Designing a minibinder against maize Globulin-1

The surface this binder covers is a stretch of strands and loops, with helices along one side, on the cupin type-1 domain of the Globulin-1 S allele from Zea mays. Every structure and outcome here reflects a computer model's view of the interface, and none is a laboratory measurement.

The target sequence is YVFDRRSFRRVVRSEQGSLRVLRPFDEVSRLLRGIRDYRVAVLEANPRSFVVPSHTDAHCIGYVAEGEGVVTTIENGERRSYTIKQGHVFVAPAGAVTYLANTDGRKKLVITKILHTISVPGEFQFFFGPGGRNPESFLSSFSKSIQRAAYKTSSDRLE

The 64-residue binder starts as SFNFNDIFIMFFEGDYDEDVFSEKFFKKIIKKMRKYAKKHPKKREMVLSMIQTMEMILELEKKQ

This is the structural model for those sequences.
Amino acid sequence: YVFDRRSFRRVVRSEQGSLRVLRPFDEVSRLLRGIRDYRVAVLEANPRSFVVPSHTDAHCIGYVAEGEGVVTTIENGERRSYTIKQGHVFVAPAGAVTYLANTDGRKKLVITKILHTISVPGEFQFFFGPGGRNPESFLSSFSKSIQRAAYKTSSDRLE
Amino acid sequence: SFNFNDIFIMFFEGDYDEDVFSEKFFKKIIKKMRKYAKKHPKKREMVLSMIQTMEMILELEKKQ
């Protein structure tokens, strides 16, 4: 089995980048049902772009195919930041808050991802706040005092 | 809650400054997100959730 560009669907489109996801493996053939829990995705971030914080209900393995940047994960209240470059592999467990930037002025950042789906085979979602299928992981990343302080800051800036 | 079919924008232009993920960097991005939310009512709830998360990240940095 070989998958070309027609097998990918663009699920996020922006002037600053894109996310493409390969069609489900078991949609192609019953012979591939043994890997139906996995999805392949390609993230492209333009020079000087920022990818907003999010978490997913899938375990993510990322391989940096091109470029460089900085990735940060938050899990259990601990923030960890890494410089990444071509050839590097990084892991974001399901529920970990992840954000990244392409820090280069000229090169695209291209990350190929394998997502191990853990709820519905071959399905995953992005969550940008405390909601979603794994809210306990997000809530454990930010204490109640941090949540209240962030709310006060937002409220104080509303006119 | 957002699912796979509702994600239209995850990327914002970053700053040219070496202090990636600094307080100044996040405040600039939050400002851009607020402008985006005003222009795109259908995405406002999602963008406000993104802003809330970024403000929690800033508060987490103050505690360290």
């Amino acid at each position: 089995y070989v998958f070309d560009r027609r097998s990918f669907r663009r699920v996020v489109r922006s002037e600053q980048g894109s996310l493409r996801v390969l069609r489900p493996f078991d949609e192609v053939s019953r012979l591939l049902r043994g890997i139906r829990d996995y999805r392949v995705a390609v993230l492209e971030a333009n020079p000087r772009s920022f990818v907003v914080p999010s978490h997913t209900d899938a375990h993510c393995i990322g391989y940096v195919a091109e470029g460089e940047g900085v990735v940060t994960t938050i899990e259990n209240g601990e923030r960890r930041s890494y410089t990444i470059k071509q050839g590097h592999v990084f892991v974001a467990p399901a529920g970990a808050v992840t954000y990244l930037a392409n820090t280069d002025g000229r090169k695209k950042l291209v990350i190929t991802k394998i997502l191990h789906t853990i709820s519905v085979p071959g399905e995953f979602q992005f969550f940008f706040g405390p909601g979603g299928r794994n809210p306990e992981s997000f809530l454990s990343s930010f204490s109640k005092s941090i949540q209240r302080a962030a709310y006060k800051t937002s409220s104080d800036r509303l006119e | 809650s957002f699912n796979f079919n509702d994600i239209f924008i995850m990327f914002f232009e970053g700053d040219y400054d070496e202090d990636v993920f600094s307080e100044k960097f996040f405040k600039k991005i939050i400002k851009k997100m607020r402008k985006y939310a005003k222009k795109h009512p259908k995405k406002r709830e999602m963008v406000l959730s993104m802003i809330q998360t970024m403000e929690m990240i800033l508060e987490l940095e103050k505690k360290q």

The binder has a loop-rich opening segment with a short strand, followed by two helices. Mutations are always in the binder, and each variant is compared with the parent sequence, meaning the best design so far.

Binder Phe21, in a loop, lies against target Phe50, Val70, Thr72, Tyr99, Leu100 and Ala101. Does Phe21 to His weaken or strengthen the association? It is predicted to do neither, so the parent stays. The binder shifts, and the smaller, more polar histidine only grazes target Arg79 and Tyr99. The contacts do not explain why leaving this largely nonpolar patch costs so little.

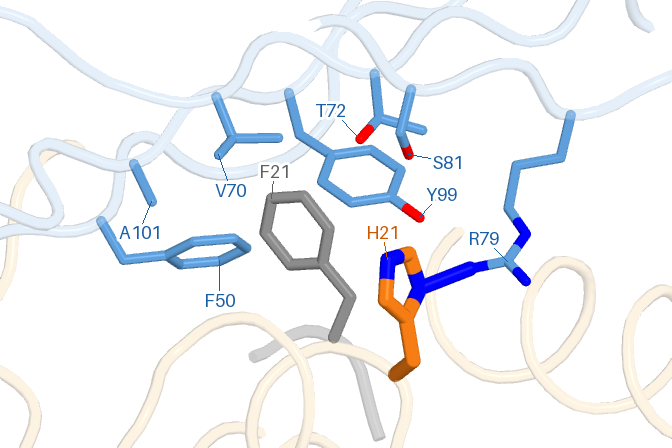
Phe21 to His near target Phe50, Arg79 and Tyr99, with the old side chain gray, the new one orange and target residues blue. Only one of the repeated predictions is pictured each time, with dashes for its possible hydrogen bonds; a bond that most other predictions lack is treated as absent in the text.

Binder Phe4, in the opening loop, touches target Val11 and Phe126. Is binding impaired by Phe4 to Pro? Not at all; predicted binding is enhanced, and this variant becomes the parent sequence. Proline makes no lasting target contact, while distant binder Lys63 gains a hydrogen bond to target Ser145. Proline restricts the backbone, so it may help by shaping the loop.

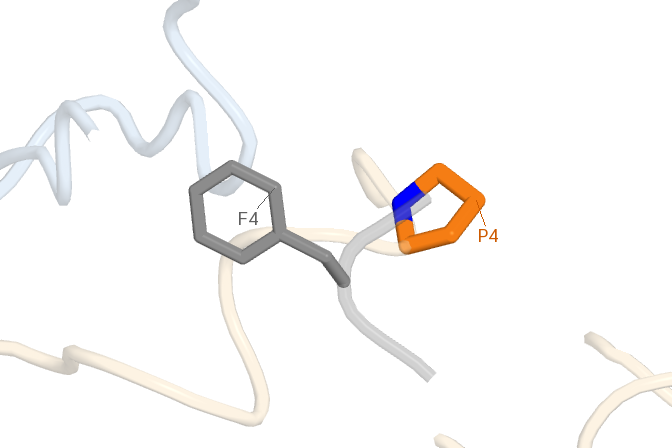
Phe4 to Pro, with the old binder overlaid on the new pose and no target residue near enough to draw.

Binder Met10, in a loop, now shares a backbone hydrogen bond with target Phe50. How would you rate Met10 to Leu? Most likely harmful to modelled binding, and it is dropped. The backbone bond survives, so the contacts leave the loss unexplained.

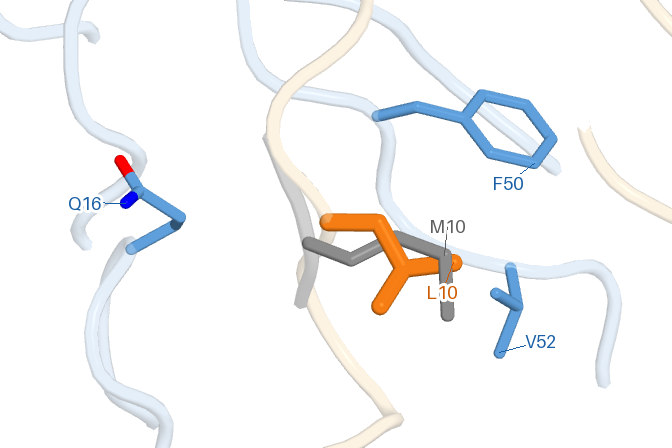
Met10 to Leu beside target Gln16, Phe50 and Val52.

Binder Ile57, in the second helix, nestles among target Pro53, Ile74, Tyr99 and Phe142. Does Ile57 to Val loosen or tighten the association? It loosens it in the prediction, and isoleucine stays. Valine keeps the other partners but no longer reaches Pro53, suggesting that one carbon fewer leaves this hydrophobic pocket underfilled.

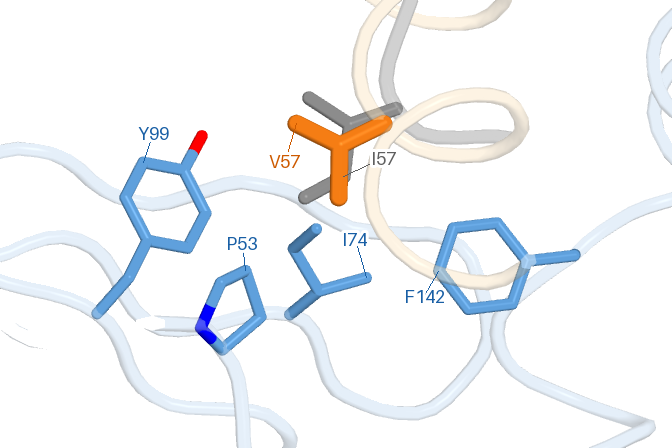
Ile57 to Val among target Pro53, Ile74, Tyr99 and Phe142.

Binder Glu55, on the same helix, touches target Ala150, Thr153 and Ser154, and hydrogen bonds to that serine. Does Glu55 to Lys impair binding? No, predicted binding is preserved, and the parent stands. Lysine keeps a hydrogen bond to Ser154 and forms a salt bridge with target Asp156, so this spot seems able to accommodate either charge.

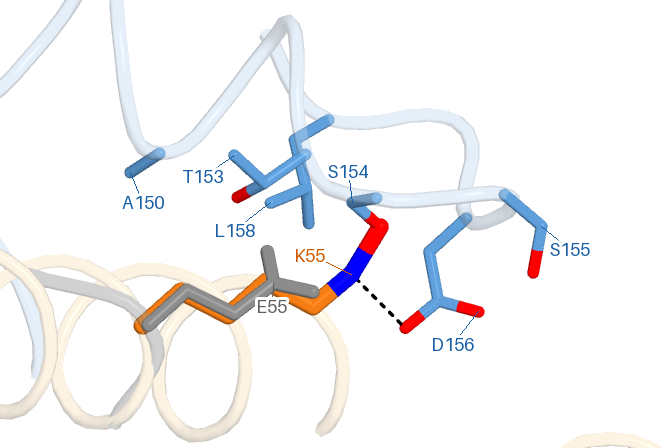
Glu55 to Lys near target Ala150, Ser154 and Asp156.

Now combine Asp6 to Met, Ile9 to Val, Phe26 to Leu and Glu55 to Asp. In the parent, Asp6 hydrogen bonds to the backbone of the like-charged target Glu15, Ile9 meets target Ser14, Gln16 through Ser18 and Val51, Phe26 touches target Tyr99, and Glu55 holds target Ser154. How would you rate the set? Very harmful to predicted binding, and it is discarded. Met6 finds target Phe126 and Asp55 pairs with target Arg157, but Val9 only brushes the target and Leu26 loses contact. Shrinking those two nonpolar side chains may be the cost, though neither change is tested alone.

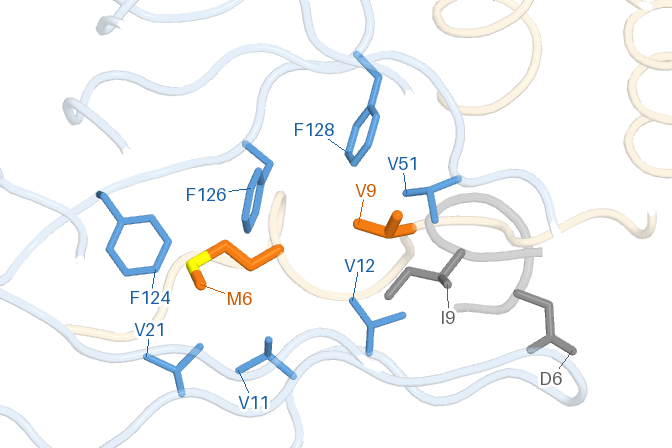
Ile9 to Val and Asp6 to Met near target Val11, Val51 and Phe126, with the old binder overlaid on the new pose.

Binder Phe12, in the strand, makes a backbone hydrogen bond with target Arg48 and lies across that residue, Ser49, Phe50 and Ala101. Does Phe12 to Tyr weaken or strengthen the association? Neither, by the model's estimate, so phenylalanine remains. Tyrosine keeps those contacts and hydrogen bonds to the backbone of target Asn102, perhaps merely replacing a bond that water would supply.

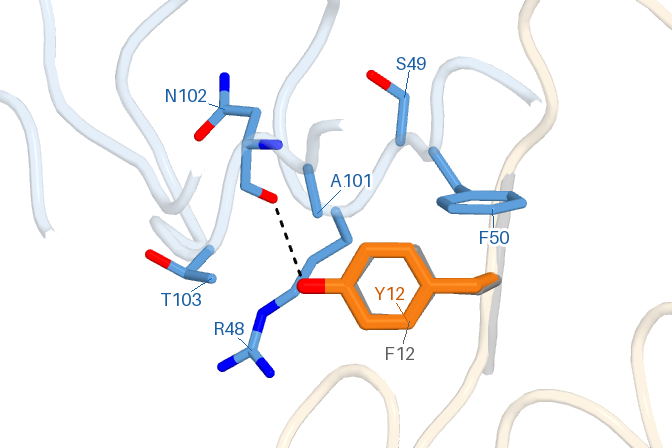
Phe12 to Tyr beside target Arg48, Phe50 and Asn102.

Binder Met56, in the second helix, touches target Phe138, Phe142, Gln147 and Ala150. Is binding impaired by Met56 to Tyr? No, it is expected to hold, and the parent is kept. Tyrosine retains only Phe142, while binder Phe8 picks up target Val51 and Phe126. The methionine's broader contacts appear dispensable.

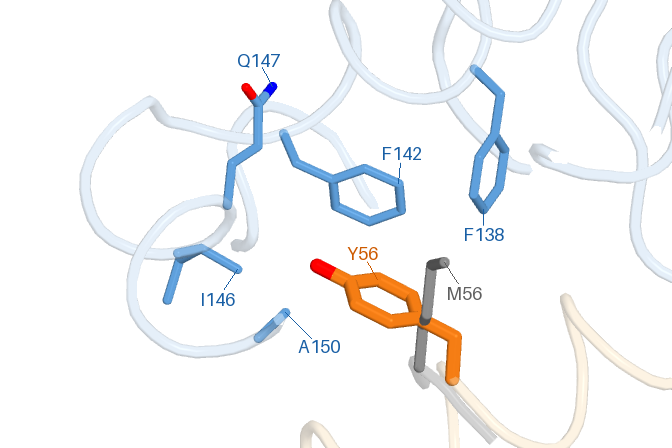
Met56 to Tyr near target Phe138, Phe142 and Ala150.

Consider Phe11 to Val, Phe25 to Ser, Ile57 to Ala and Leu60 to Pro together. Strand residue Phe11 touches target Gln16 and Arg48, first-helix Phe25 touches target Phe50, Ile57 fills its pocket, and second-helix Leu60 meets target Ile74 and Ile146. What rating would you give this variant? It is predicted to be very harmful and is set aside. The binder moves, Ser25 and Pro60 lose the target, Val11 keeps only Gln16, and Ala57 retains only Tyr99 from its pocket, adding a backbone bond to target Arg79. Lost hydrophobic bulk and a helix-disrupting proline are both plausible causes.

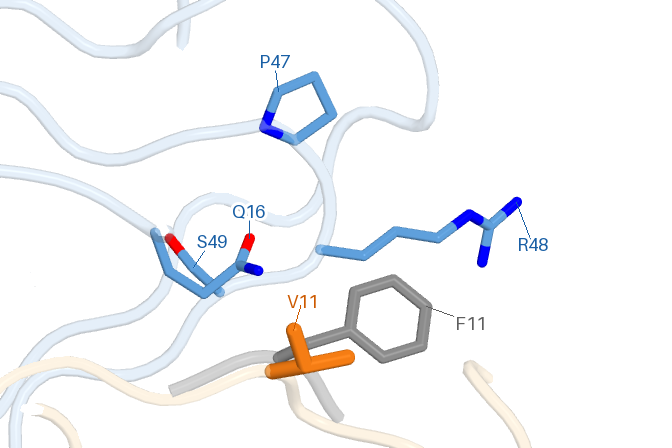
Phe11 to Val near target Gln16, Arg48 and Ser49.

Binder Tyr16, in a loop, rests on target Arg48. Does Tyr16 to Phe weaken or strengthen the association? It weakens the computed association, and tyrosine stays. Phenylalanine adds contacts with target Ser49, Ala101 and Thr103, but binder Ile9 loses target Val51 and binder Phe12 loses target Phe50. The local gain may come at the expense of nearby packing.

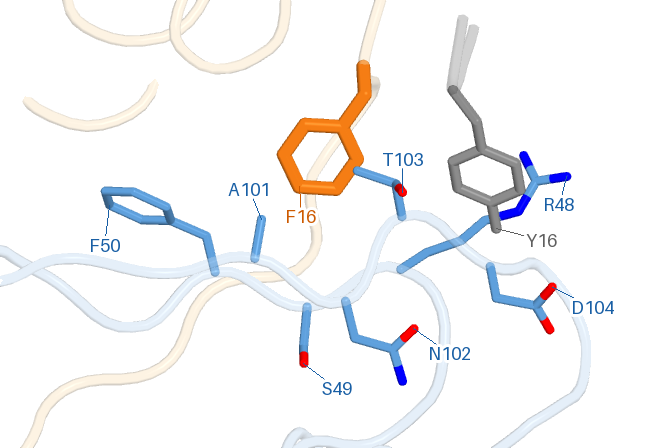
Tyr16 to Phe near target Arg48, Ala101 and Thr103.

Take Asn5 to Ser, Tyr16 to Glu, Met50 to Tyr and Glu55 to Thr. Loop residue Asn5 skims target Val12 through Ser14, Tyr16 rests on target Arg48, second-helix Met50 touches target Val52 and Phe128, and Glu55 bonds to target Ser154. Do these mutations impair binding? No, modelled binding is about the same, and the parent continues. Ser5 still skims Val12 and Tyr50 keeps the methionine's partners, while Glu16 loses contact and Thr55 loses the bond to Ser154. Neither lost interaction seems essential in this combination.

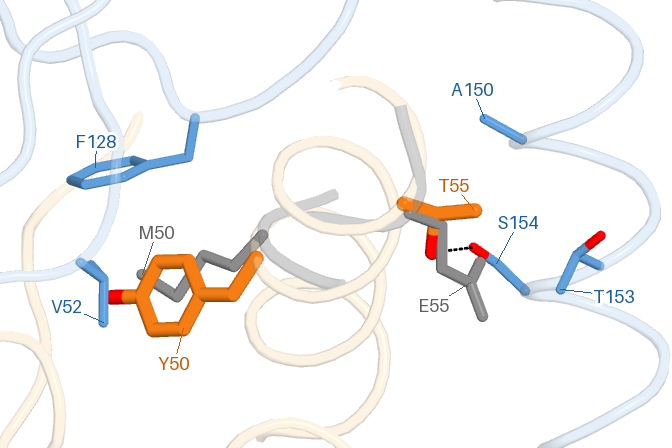
Glu55 to Thr and Met50 to Tyr with target Val52, Phe128, Ala150 and Thr153.

Return to binder Phe12, lying over target Arg48 through Phe50 and Ala101. How would you rate Phe12 to Met? Most likely neutral for predicted binding, so it is not adopted. Methionine keeps the backbone bond and those partners, adding target Thr103. A large, mostly nonpolar side chain appears sufficient, with or without a ring.

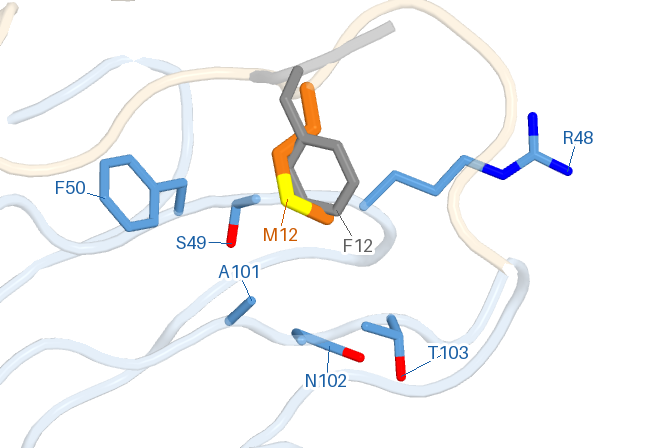
Phe12 to Met beside target Arg48, Phe50 and Thr103.

Another variant joins Met10 to Glu, Phe21 to Met, Phe25 to Tyr and Glu55 to Ala. Met10 bonds to the backbone of target Phe50, Phe21 and Phe25 both touch its side chain, and Glu55 bonds to target Ser154. Is the association weakened or strengthened? Weakened, the model predicts, and the set is dropped. Glu10 bonds instead to target Ser14 and the Val52 backbone, Met21 makes only glancing contacts, Tyr25 stays on Phe50, and Ala55 cannot keep the bond to Ser154. Thinner coverage of Phe50 may contribute, but no single mutation can be blamed.

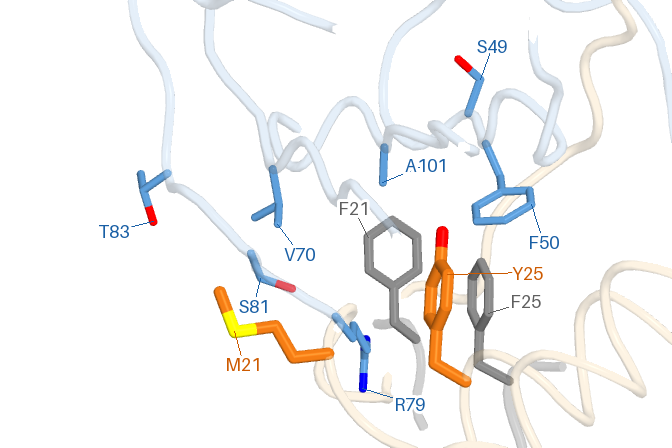
Phe21 to Met and Phe25 to Tyr near target Phe50, Val70 and Arg79.

Binder Arg44, in the second helix, only brushes target Leu158. Is binding impaired by Arg44 to Lys? No, it is preserved in the prediction, and arginine stays. Lysine has no lasting contact, and keeping the same charge at the fringe of the interface probably changes little.

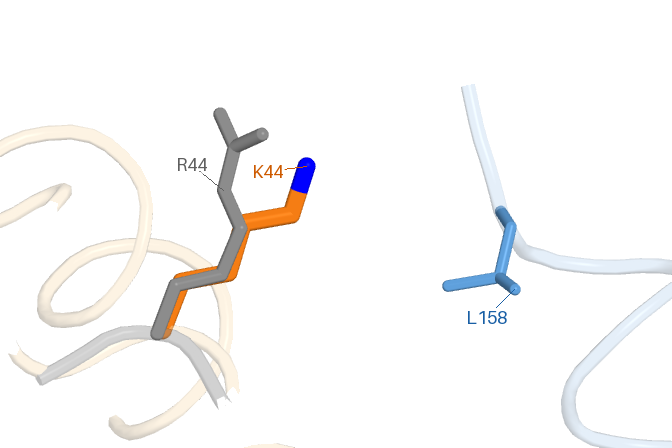
Arg44 to Lys near target Leu158.

Binder Phe11 lies against target Gln16 and Arg48. Where would you place Phe11 to Tyr? Most likely neutral for computed binding, leaving the parent unchanged. Tyrosine touches the same residues, whose polar surroundings presumably tolerate its hydroxyl.

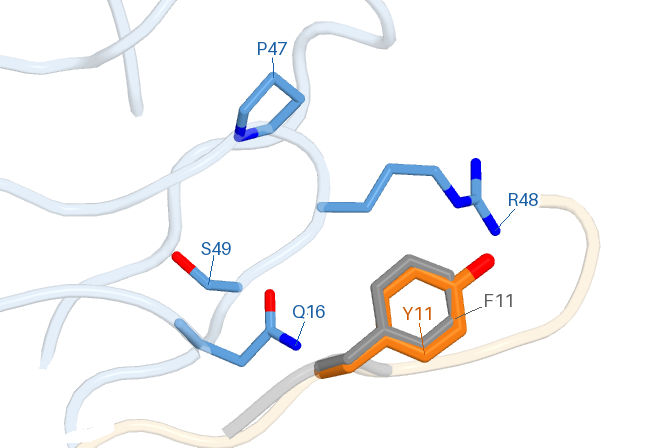
Phe11 to Tyr beside target Gln16 and Arg48.

Now try Gly14 to Val, Tyr16 to Phe, Phe21 to His and Met56 to Gln. Loop residue Gly14 has no steady partner, Tyr16 rests on target Arg48, Phe21 covers the patch around target Phe50 and Tyr99, and Met56 lies by target Phe138 and Phe142. Does this variant weaken or strengthen the association? It is predicted to strengthen it, and all four mutations enter the parent sequence.

The binder settles differently. Val14 forms a backbone hydrogen bond with Arg48 and lies across target Arg48 through Phe50, much as binder Phe12 did before, and binder Met10 now pairs with the backbone of target Val52. His21 hydrogen bonds to Tyr99 and, through the backbone, to target Arg79, while Phe16 and Gln56 make only light contact. Alone, His21 was neutral and Phe16 unfavorable, so the gain may come from the other mutations or from the combination.

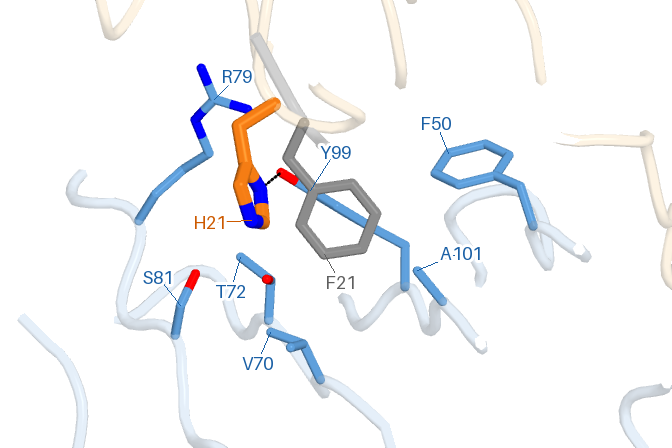
Phe21 to His near target Phe50, Arg79 and Tyr99.

Next come Phe11 to Val, Phe12 to Ile, Glu45 to Lys and Leu60 to Pro. Phe11 now sits among target Ser14, Gln16 through Ser18, Leu43 and Val51, while Phe12 pairs with the backbone of target Phe50 and touches target Val52. In the second helix, Glu45 has no partner and Leu60 meets target Gly77 and Phe142. Is binding impaired? Yes, predicted binding suffers, and the parent stays. The binder repositions, with Ile12 keeping its contacts and Lys45 making none. Val11 gains backbone bonds but loses Ser18 and Leu43, and Pro60 leaves the target. The smaller valine and the helix proline are again suspects, though neither is isolated.

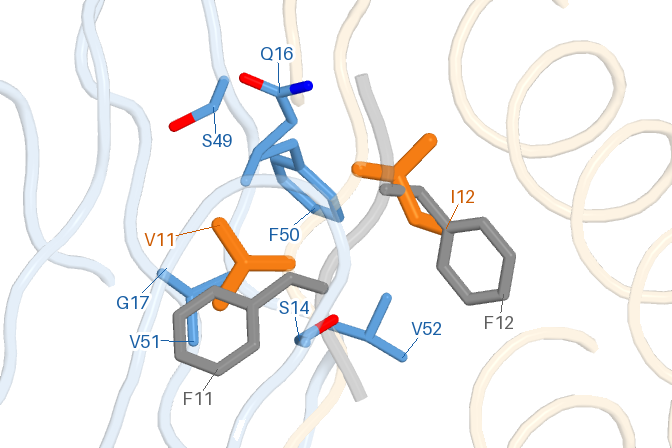
Phe11 to Val and Phe12 to Ile near target Ser14, Gln16, Phe50 and Val52.

Binder Ile7, in the opening loop, touches target Val11, Phe124 and Phe126. How would you rate Ile7 to Pro? Very harmful to modelled binding, and it is rejected. Proline loses Phe124, binder Phe2 leaves Val11, and binder Pro4 leaves target Arg9. A shorter side chain and a constrained backbone probably pull the loop out of place.

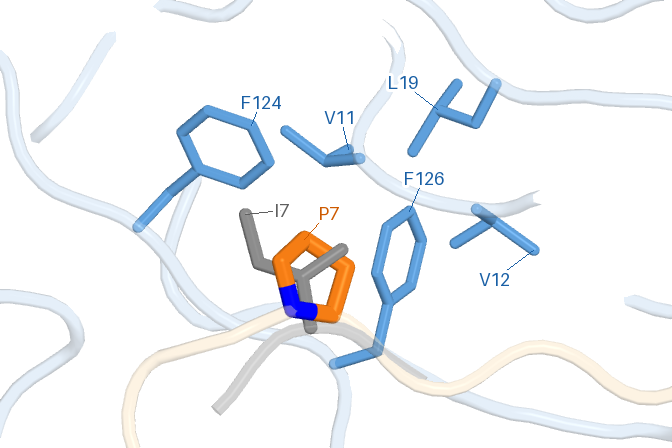
Ile7 to Pro near target Val11, Phe124 and Phe126.

Binder Glu61, near the end of the second helix, forms a salt bridge with target Arg79. Does Glu61 to Asn weaken or strengthen the association? It is expected to weaken it, so glutamate stays. Asparagine still hydrogen bonds to Arg79, but the binder shifts. The shorter, uncharged side chain is probably a poor substitute for the ion pair.

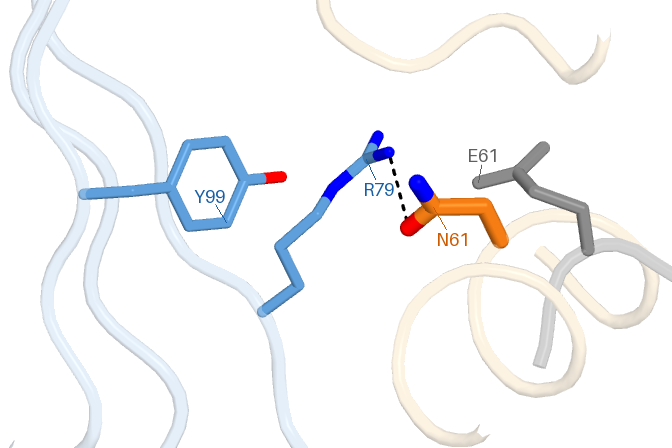
Glu61 to Asn near target Arg79 and Tyr99.

The best design carries Phe4 to Pro, Gly14 to Val, Tyr16 to Phe, Phe21 to His and Met56 to Gln. Its predicted binding is far better than the starting design's, and the interface is modelled with confidence.

Its sequence is SFNPNDIFIMFFEVDFDEDVHSEKFFKKIIKKMRKYAKKHPKKREMVLSMIQTMEQILELEKKQ

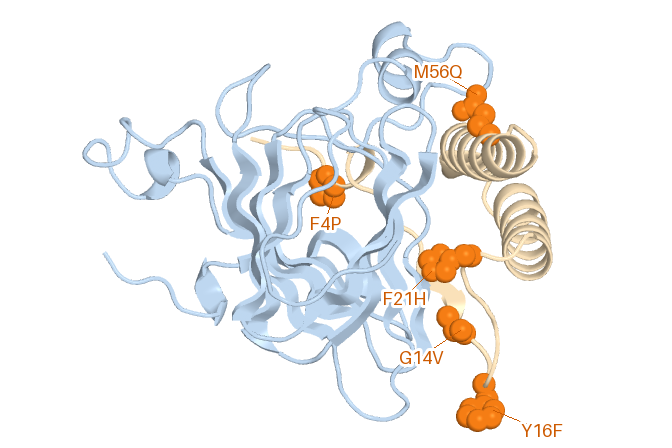
The whole final complex, with the target pale blue, the binder pale orange and side chains that differ from the start as orange spheres.

For this target, the predictions favor backbone pairing surrounded by nonpolar packing. Binder Met10, Phe12 and Val14 hydrogen bond along target Val52, Phe50 and Arg48, while binder Phe25, Ile29 and Met54 help cover Phe50. Binder Ile7 supplies hydrophobic bulk against target Val11, Phe124 and Phe126, with Ile9 and Phe11 extending the contact along the neighboring strands. In the second helix, the predictions favor isoleucine over valine at 57, to fill the pocket by target Pro53, Ile74 and Tyr99, and a negative charge at 61 facing target Arg79. Binder His21 offers polar contacts on that same side, and positions 44, 55 and 56 appear forgiving.

The changes to avoid are those that shrink the hydrophobic anchors, remove the charge at 61, or put leucine at 10. Proline depends on its location: it is favored at 4, strongly disfavored at 7, and suspect within the helix at 60.